Scientist: The target is the medium/long-chain acyl-CoA thioesterase YigI: MSEQADALLAHGREVLASQPFSVLVGTELAALSPGRAELRLAIRPDLQQQYGFLHGGVVSYMADNALTYAGGAAMAAPVVTSEYKINYLRPAIGEMLIARAECLSRGRQQAVVRCDVFVLKDGEEKLCAVAQGTIARMGEGS

The starting nanobody, numbered sequentially along its chain, is: QVQLQESGGGLVQAGGSLRLSCAASGSIDDSSYVGWYRQAPGKQREFVAISSRVSSGLAGSVKGRFTISRDNAKNTVYLQMNSLEPEDTAVYYCNVFTIDNSYWGQGTQVTVSA

Computed backbone of the complex, before any changes:
């Protein structure tokens, strides 16, 4: 199983590196397996909003990207986020943002995926957002 | 259960080419990854190539030299190996996996002489 996770992680990292926005933001893929993904992002001042905590758009980007990775890996297919909802629970203040996604249900055409977003500060993770969404398989050629 | 059988291995001189085949006993799920892995003597099995229906990834050591492909009508996965080097010597295994299942072939020996 670990060599299969190595293969998916390597491929997922190549996809991430091909996304100019993810490169700009500095997102890292820490884990990937069918139906599970973990993204990490070091928190920097240029990602913050005017009151000094992480911009909600960055938190939402991390959730969206993690949902898409987990759903895509579950279906082994190109996918798009059909919809998701995010609840911001507290300001993200700390050193690192961690998004962990898990596929809850997978069919041929869609996956329902959950993502929990944590902020790491002083060795402790605190839940700062939760999301759930539908990840849809894109059309395919014969 | 899907059974996998590799073929196409053998002895080849450095710089040469081989094409490995992996025949599946049944249809390969549309939600599966297919891949090739190798194990050299005294080393852990390592990833070589992985593919979904529409995209593929290669280990850094084989980029530009190897290509993975699949023929769903024939339930067969291929690994085209070009510009072979002695360090490519290993037993090559085919694998198909999904969120639910993982199937391995028995392996085929590839030996690259200097």
């Amino acid at each position: 199983m670990s060599e299969q996770a190595d293969a998916l992680l390597a491929h997922g990292r190549e996809v991430l590196a091909s996304q100019p926005f993810s490169v700009l933001v500095g997102t890292e893929l820490a884990a990937l397996s069918p139906g599970r993904a973990e993204l990490r992002l070091a928190i920097r001042p240029d990602l913050q909003q005017q009151y000094g905590f992480l911009h909600g758009g960055v938190v939402s980007y991390m959730a969206d990207n993690a949902l898409t990775y987990a759903g895509g890996a579950a279906m082994a297919a190109p996918v798009v986020t059909s919809e998701y909802k995010i609840n911001y629970l507290r300001p993200a203040i700390g050193e690192m943002l961690i998004a962990r996604a898990e596929c809850l249900s997978r069919g041929r055409q869609q996956a329902v995926v959950r993502c929990d977003v944590f902020v790491l500060k002083d060795g402790e993770e605190k839940l700062c957002a939760v999301a759930q969404g539908t990840i849809a398989r894109m059309g395919e050629g014969s | 259960q899907v059974q996998l059988q590799e073929s196409g291995g053998g002895l080849v001189q450095a710089g040469g080419s081989l094409r490995l085949s992996c025949a599946a006993s049944g249809s390969i799920d549309d939600s599966s990854y297919v891949g090739w892995y190798r194990q050299a003597p005294g080393k852990q099995r390592e990833f070589v190539a992985i593919s979904s229906r529409v995209s593929s990834g290669l280990a850094g050591s084989v980029k530009g030299r190897f290509t993975i492909s699949r023929d769903n009508a024939k339930n067969t996965v291929y690994l085209q190996m070009n510009s072979l080097e002695p360090e490519d010597t290993a037993v090559y295994y085919c694998n198909v996996f999904t969120i639910d299942n993982s199937y391995w072939g028995q392996g085929t020996q590839v030996t690259v002489s200097a």

All structures and effects on binding here are a model's predictions, not measurements.

What does Y33D do in the binder's CDR1?

Colleague: The model finds it far less likely to bind. Tyr33 rests against the target's Leu8, Ala73 and Ala76, whereas the aspartate mutant has no reliable pose. A short, charged side chain probably suits that nonpolar patch poorly.

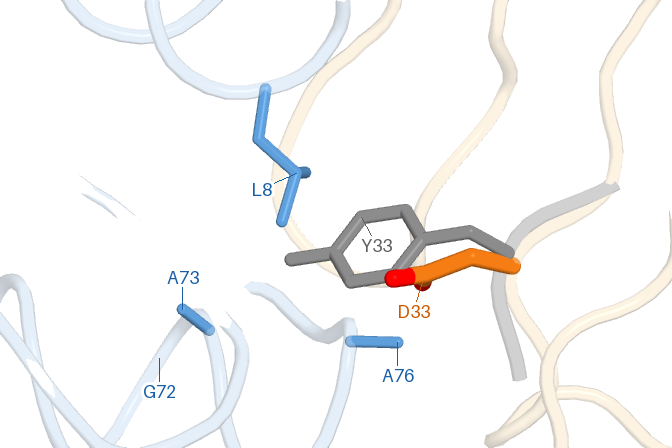
Y33D overlaid on the earlier pose near Leu8, Ala73 and Ala76, with the old side chain gray, the new one orange and target residues blue. Dashes in these pictures mark polar contacts in a single prediction; a bond that most other predictions lack is treated as absent in the text.

Scientist: And T98N, in CDR3?

Colleague: That mutant is more likely to bind, by the model, and becomes the working design. Threonine and asparagine both only graze the target's Pro34, so the contacts don't explain the gain.

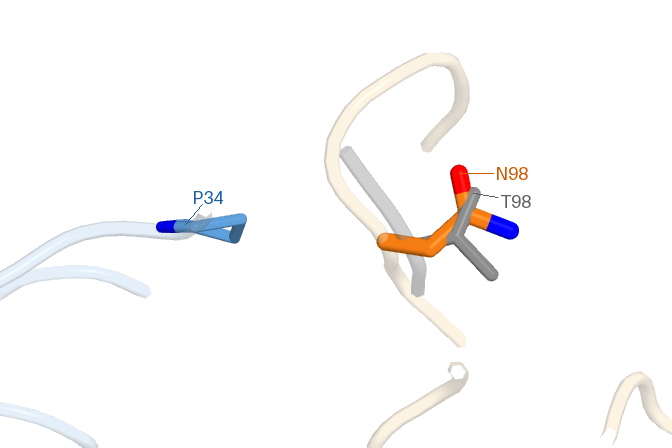
T98N beside the target's Pro34.

Scientist: What about Y33R?

Colleague: Binding becomes far less likely in the prediction, so Tyr33 stays. Again the model cannot place the binder with confidence. With either charge faring badly, the patch around the target's Leu8 seems to favor an uncharged ring.

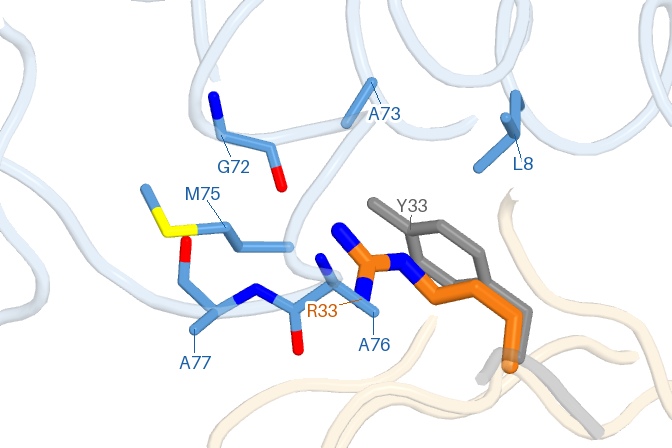
Y33R overlaid on the earlier pose, near the target's Leu8, Ala73 and Ala76.

Scientist: Does L58I in CDR2 change anything?

Colleague: The predicted chance of binding hardly moves, and Leu58 remains. Leucine only brushes the target's Glu14 and isoleucine makes no consistent contact, so little seems to be at stake.

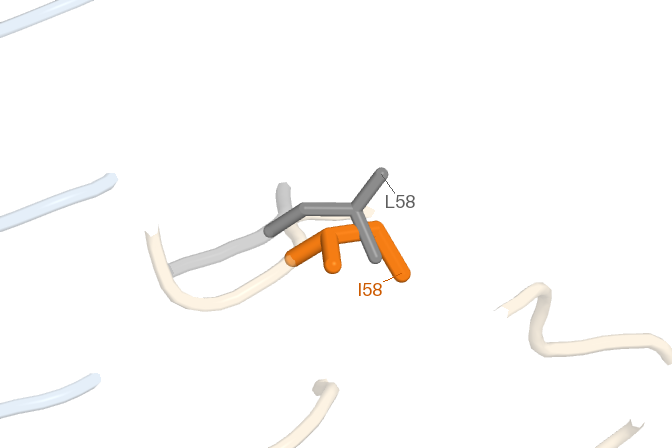
L58I, with no target residue close enough to draw.

Scientist: How does I99A fare in CDR3?

Colleague: It is less likely to bind, the model says, and is set aside. Ile99 lies against the target's Pro34, while alanine only skims Pro34 and Arg106. The binder's Tyr33 gains a hydrogen bond to the target's Ala73 backbone, but its Ser31 loses one to Arg106. Reduced packing may contribute to the drop.

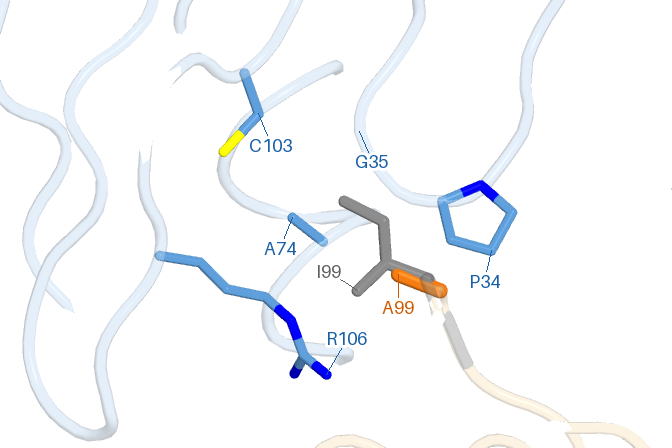
I99A near the target's Pro34 and Arg106.

Scientist: What happens with S52N in CDR2?

Colleague: The model rates it more likely to bind, so it joins T98N in the working design. Asparagine keeps serine's contact with the target's Ala76 and adds a hydrogen bond to that residue's backbone. The longer amide's reach toward this loop may be what helps.

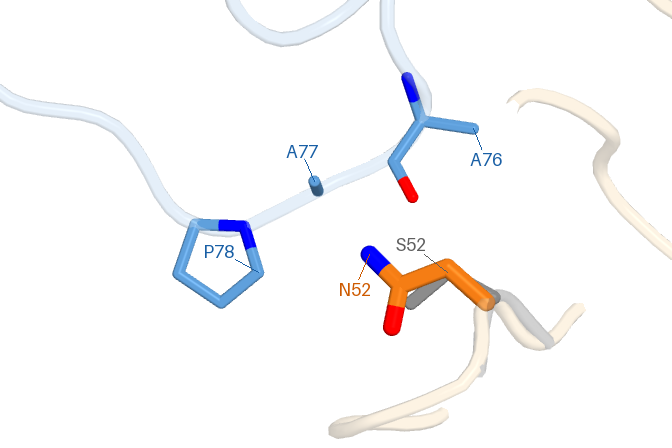
S52N alongside the target's Ala76, Ala77 and Pro78.

Scientist: And S31Q in CDR1?

Colleague: It is about as likely to bind, by the model, so Ser31 stays. Serine touches the target's Met75 and hydrogen-bonds to Arg106 and Arg137. Glutamine keeps the Met75 contact and Arg106 bond, leans against Arg106, and trades the Arg137 bond for one to Gly107's backbone. The target's Arg137 now forms a salt bridge with the binder's Asp30, but also sits near its like-charged Arg53. These changes may cancel out.

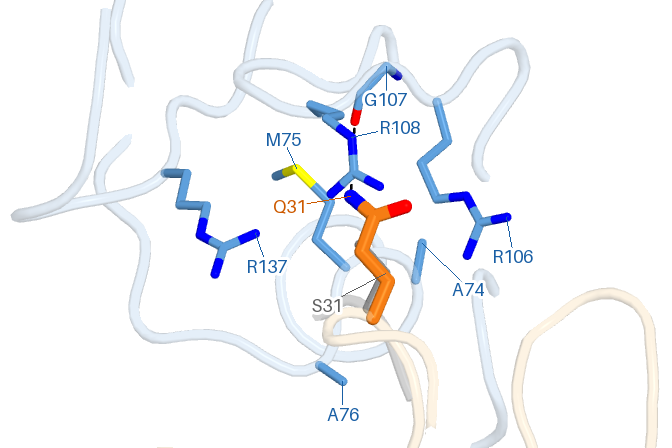
S31Q among the target's Met75, Arg106, Gly107 and Arg137.

Scientist: What does V54Y do in CDR2?

Colleague: The predicted likelihood of binding is essentially unchanged, and Val54 is kept. Valine meets the target's Pro78. Tyrosine also covers Ala77 and hydrogen-bonds to Arg137, but those extra contacts bring no evident benefit.

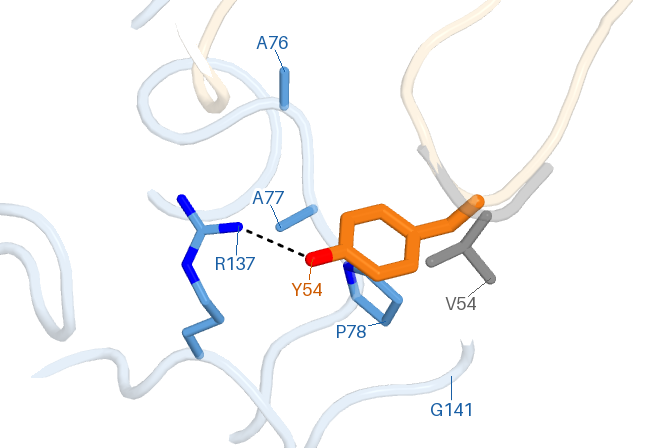
V54Y near the target's Ala77, Pro78 and Arg137.

Scientist: What about N95K, at the start of CDR3?

Colleague: The model makes this mutant far less likely to bind, so Asn95 stays. Asparagine nestles against the target's Gln4 and hydrogen-bonds to it, while lysine keeps only the bond. The binder's framework suffers too: Tyr37 loses contact with Gln4, Phe47 with Ala10, and Arg45 loses its salt bridge to Glu3. The long, charged side chain probably disturbs the fit against that target helix.

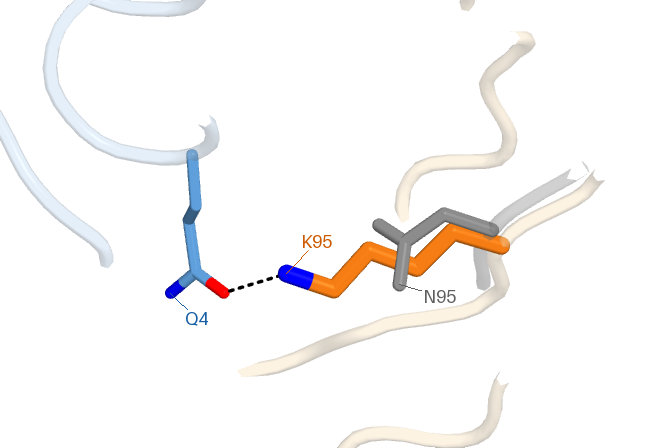
N95K next to the target's Gln4.

Scientist: How about G57T in CDR2?

Colleague: It is far more likely to bind, according to the model, and enters the working design. Glycine scarcely reaches the target's His11 and Glu14. Threonine hydrogen-bonds to both and fits against them and Ala10. Its hydroxyl and methyl groups seem well matched to this partly polar helix face. The binder's Tyr37 also gains contact with the target's Ala7, although Asn52 loses its bond to the Ala76 backbone.

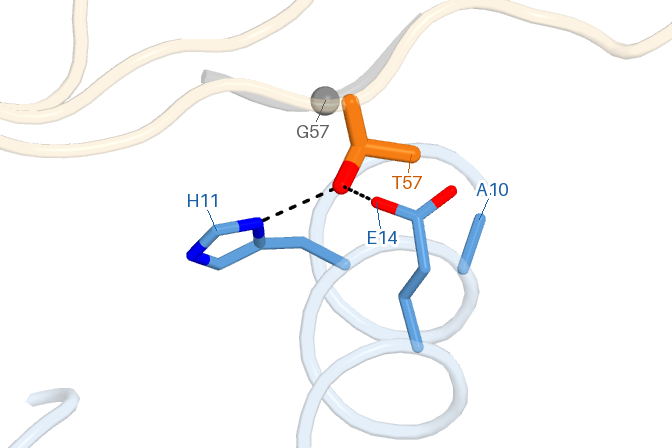
G57T beside the target's Ala10, His11 and Glu14.

Scientist: And T57N at that same position?

Colleague: By the model, binding is far less likely, so Thr57 is retained. Asparagine touches only the target's His11 and makes neither of threonine's hydrogen bonds. The binder's Phe47 also loses the target's Asp6 and Ala10, and its Trp104 loses Glu3. Asn52 regains its backbone bond, which evidently cannot compensate. Polarity alone seems insufficient here, with threonine's compact, branched shape mattering too.

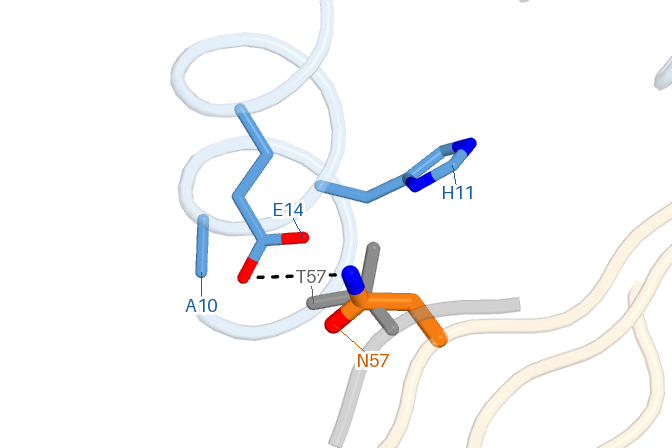
T57N with the target's Ala10, His11 and Glu14.

Scientist: What does I50V do in CDR2?

Colleague: The model sees no real difference in the chance of binding, and Ile50 remains. Isoleucine spans the target's Ala7 and Leu8, while the shorter valine reaches only Ala7. That particular Leu8 contact appears dispensable.

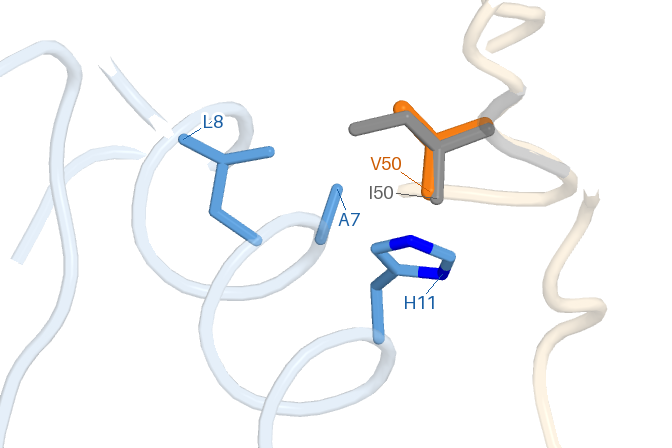
I50V near the target's Ala7 and Leu8.

Scientist: And F97R in CDR3?

Colleague: This one comes out less likely to bind in the model, so Phe97 stays. The ring contacts the target's Gln4, Leu8 and Pro34. Arginine keeps Gln4 and Pro34 but loses Leu8, and the binder's Trp104 comes away from the target's Glu3. A flexible, charged chain is probably a poorer cover for this largely nonpolar surface.

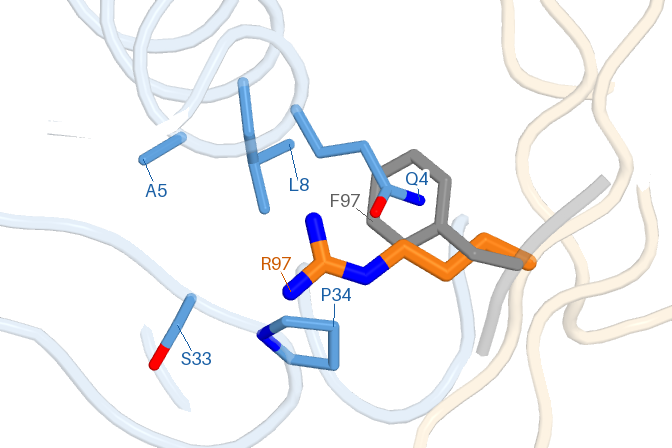
F97R among the target's Gln4, Leu8 and Pro34.

Scientist: What about Y33N?

Colleague: The model judges it less likely to bind, and Tyr33 is kept. Asparagine only grazes the target's Leu8 and Ala76 and misses Ala73, while the binder's Tyr37 loses the target's Ala7. Since a neutral replacement also falls short, the ring's bulk probably matters as well as its lack of charge.

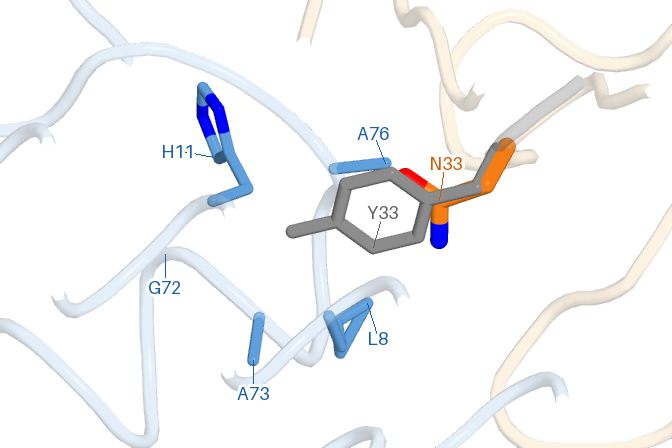
Y33N near the target's Leu8, Ala73 and Ala76.

Scientist: What if I99A is made on the current working design?

Colleague: This time it is about as likely to bind, by the model, and Ile99 stays. Isoleucine now contacts the target's Pro34 and Arg106. Alanine holds on to Arg106 alone, and the binder's Ser31 again loses its bond there. Perhaps the support from Thr57 makes those losses tolerable, though the contacts don't settle it.

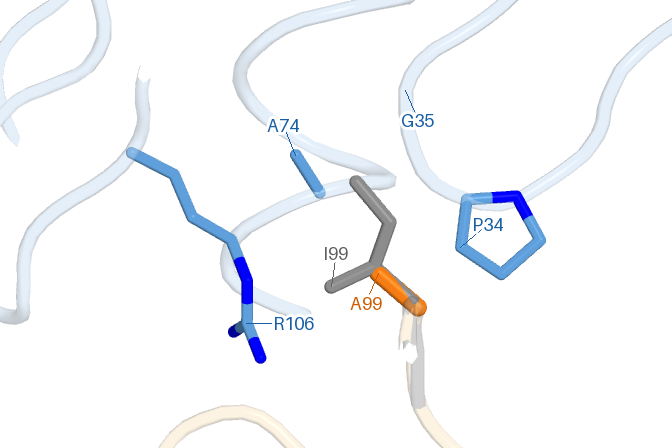
I99A in the later design, near the target's Pro34 and Arg106.

Scientist: Which design is best overall?

Colleague: The one carrying S52N/G57T/T98N, which the model finds far more likely to bind than the start, with a confidently predicted interface. Its sequence is: QVQLQESGGGLVQAGGSLRLSCAASGSIDDSSYVGWYRQAPGKQREFVAISNRVSSTLAGSVKGRFTISRDNAKNTVYLQMNSLEPEDTAVYYCNVFNIDNSYWGQGTQVTVSA

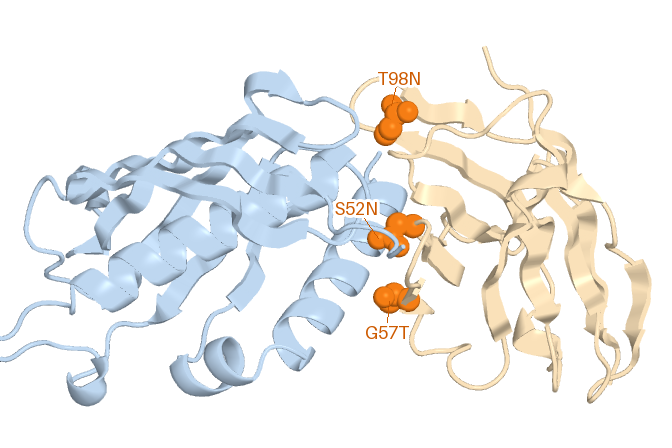
The final complex, with the target pale blue, the binder pale orange and side chains that differ from the start as orange spheres.

Scientist: So what does this target want from a binder?

Colleague: The predictions favor a close fit along the target's helix from Glu3 to Glu14. That means threonine at binder position 57 for His11 and Glu14, a compact asparagine at 95 for Gln4, and aromatic rings at 33 and 97 over Leu8. The framework's Tyr37, Arg45, Phe47 and Trp104 support this face.

They also favor asparagine at 52 beside the target's Ala76, and at 98 for unclear reasons. The binder's Asp30 and Asp100 pair with the target's Arg108 and Arg106, though neither is tested by mutation. Positions 31, 50, 54 and 58 tolerate the replacements tried, while the value of Ile99 depends on the rest of the design.

By the model, the things to avoid are charged or small side chains at 33, lysine at 95, arginine at 97, and glycine or asparagine at 57.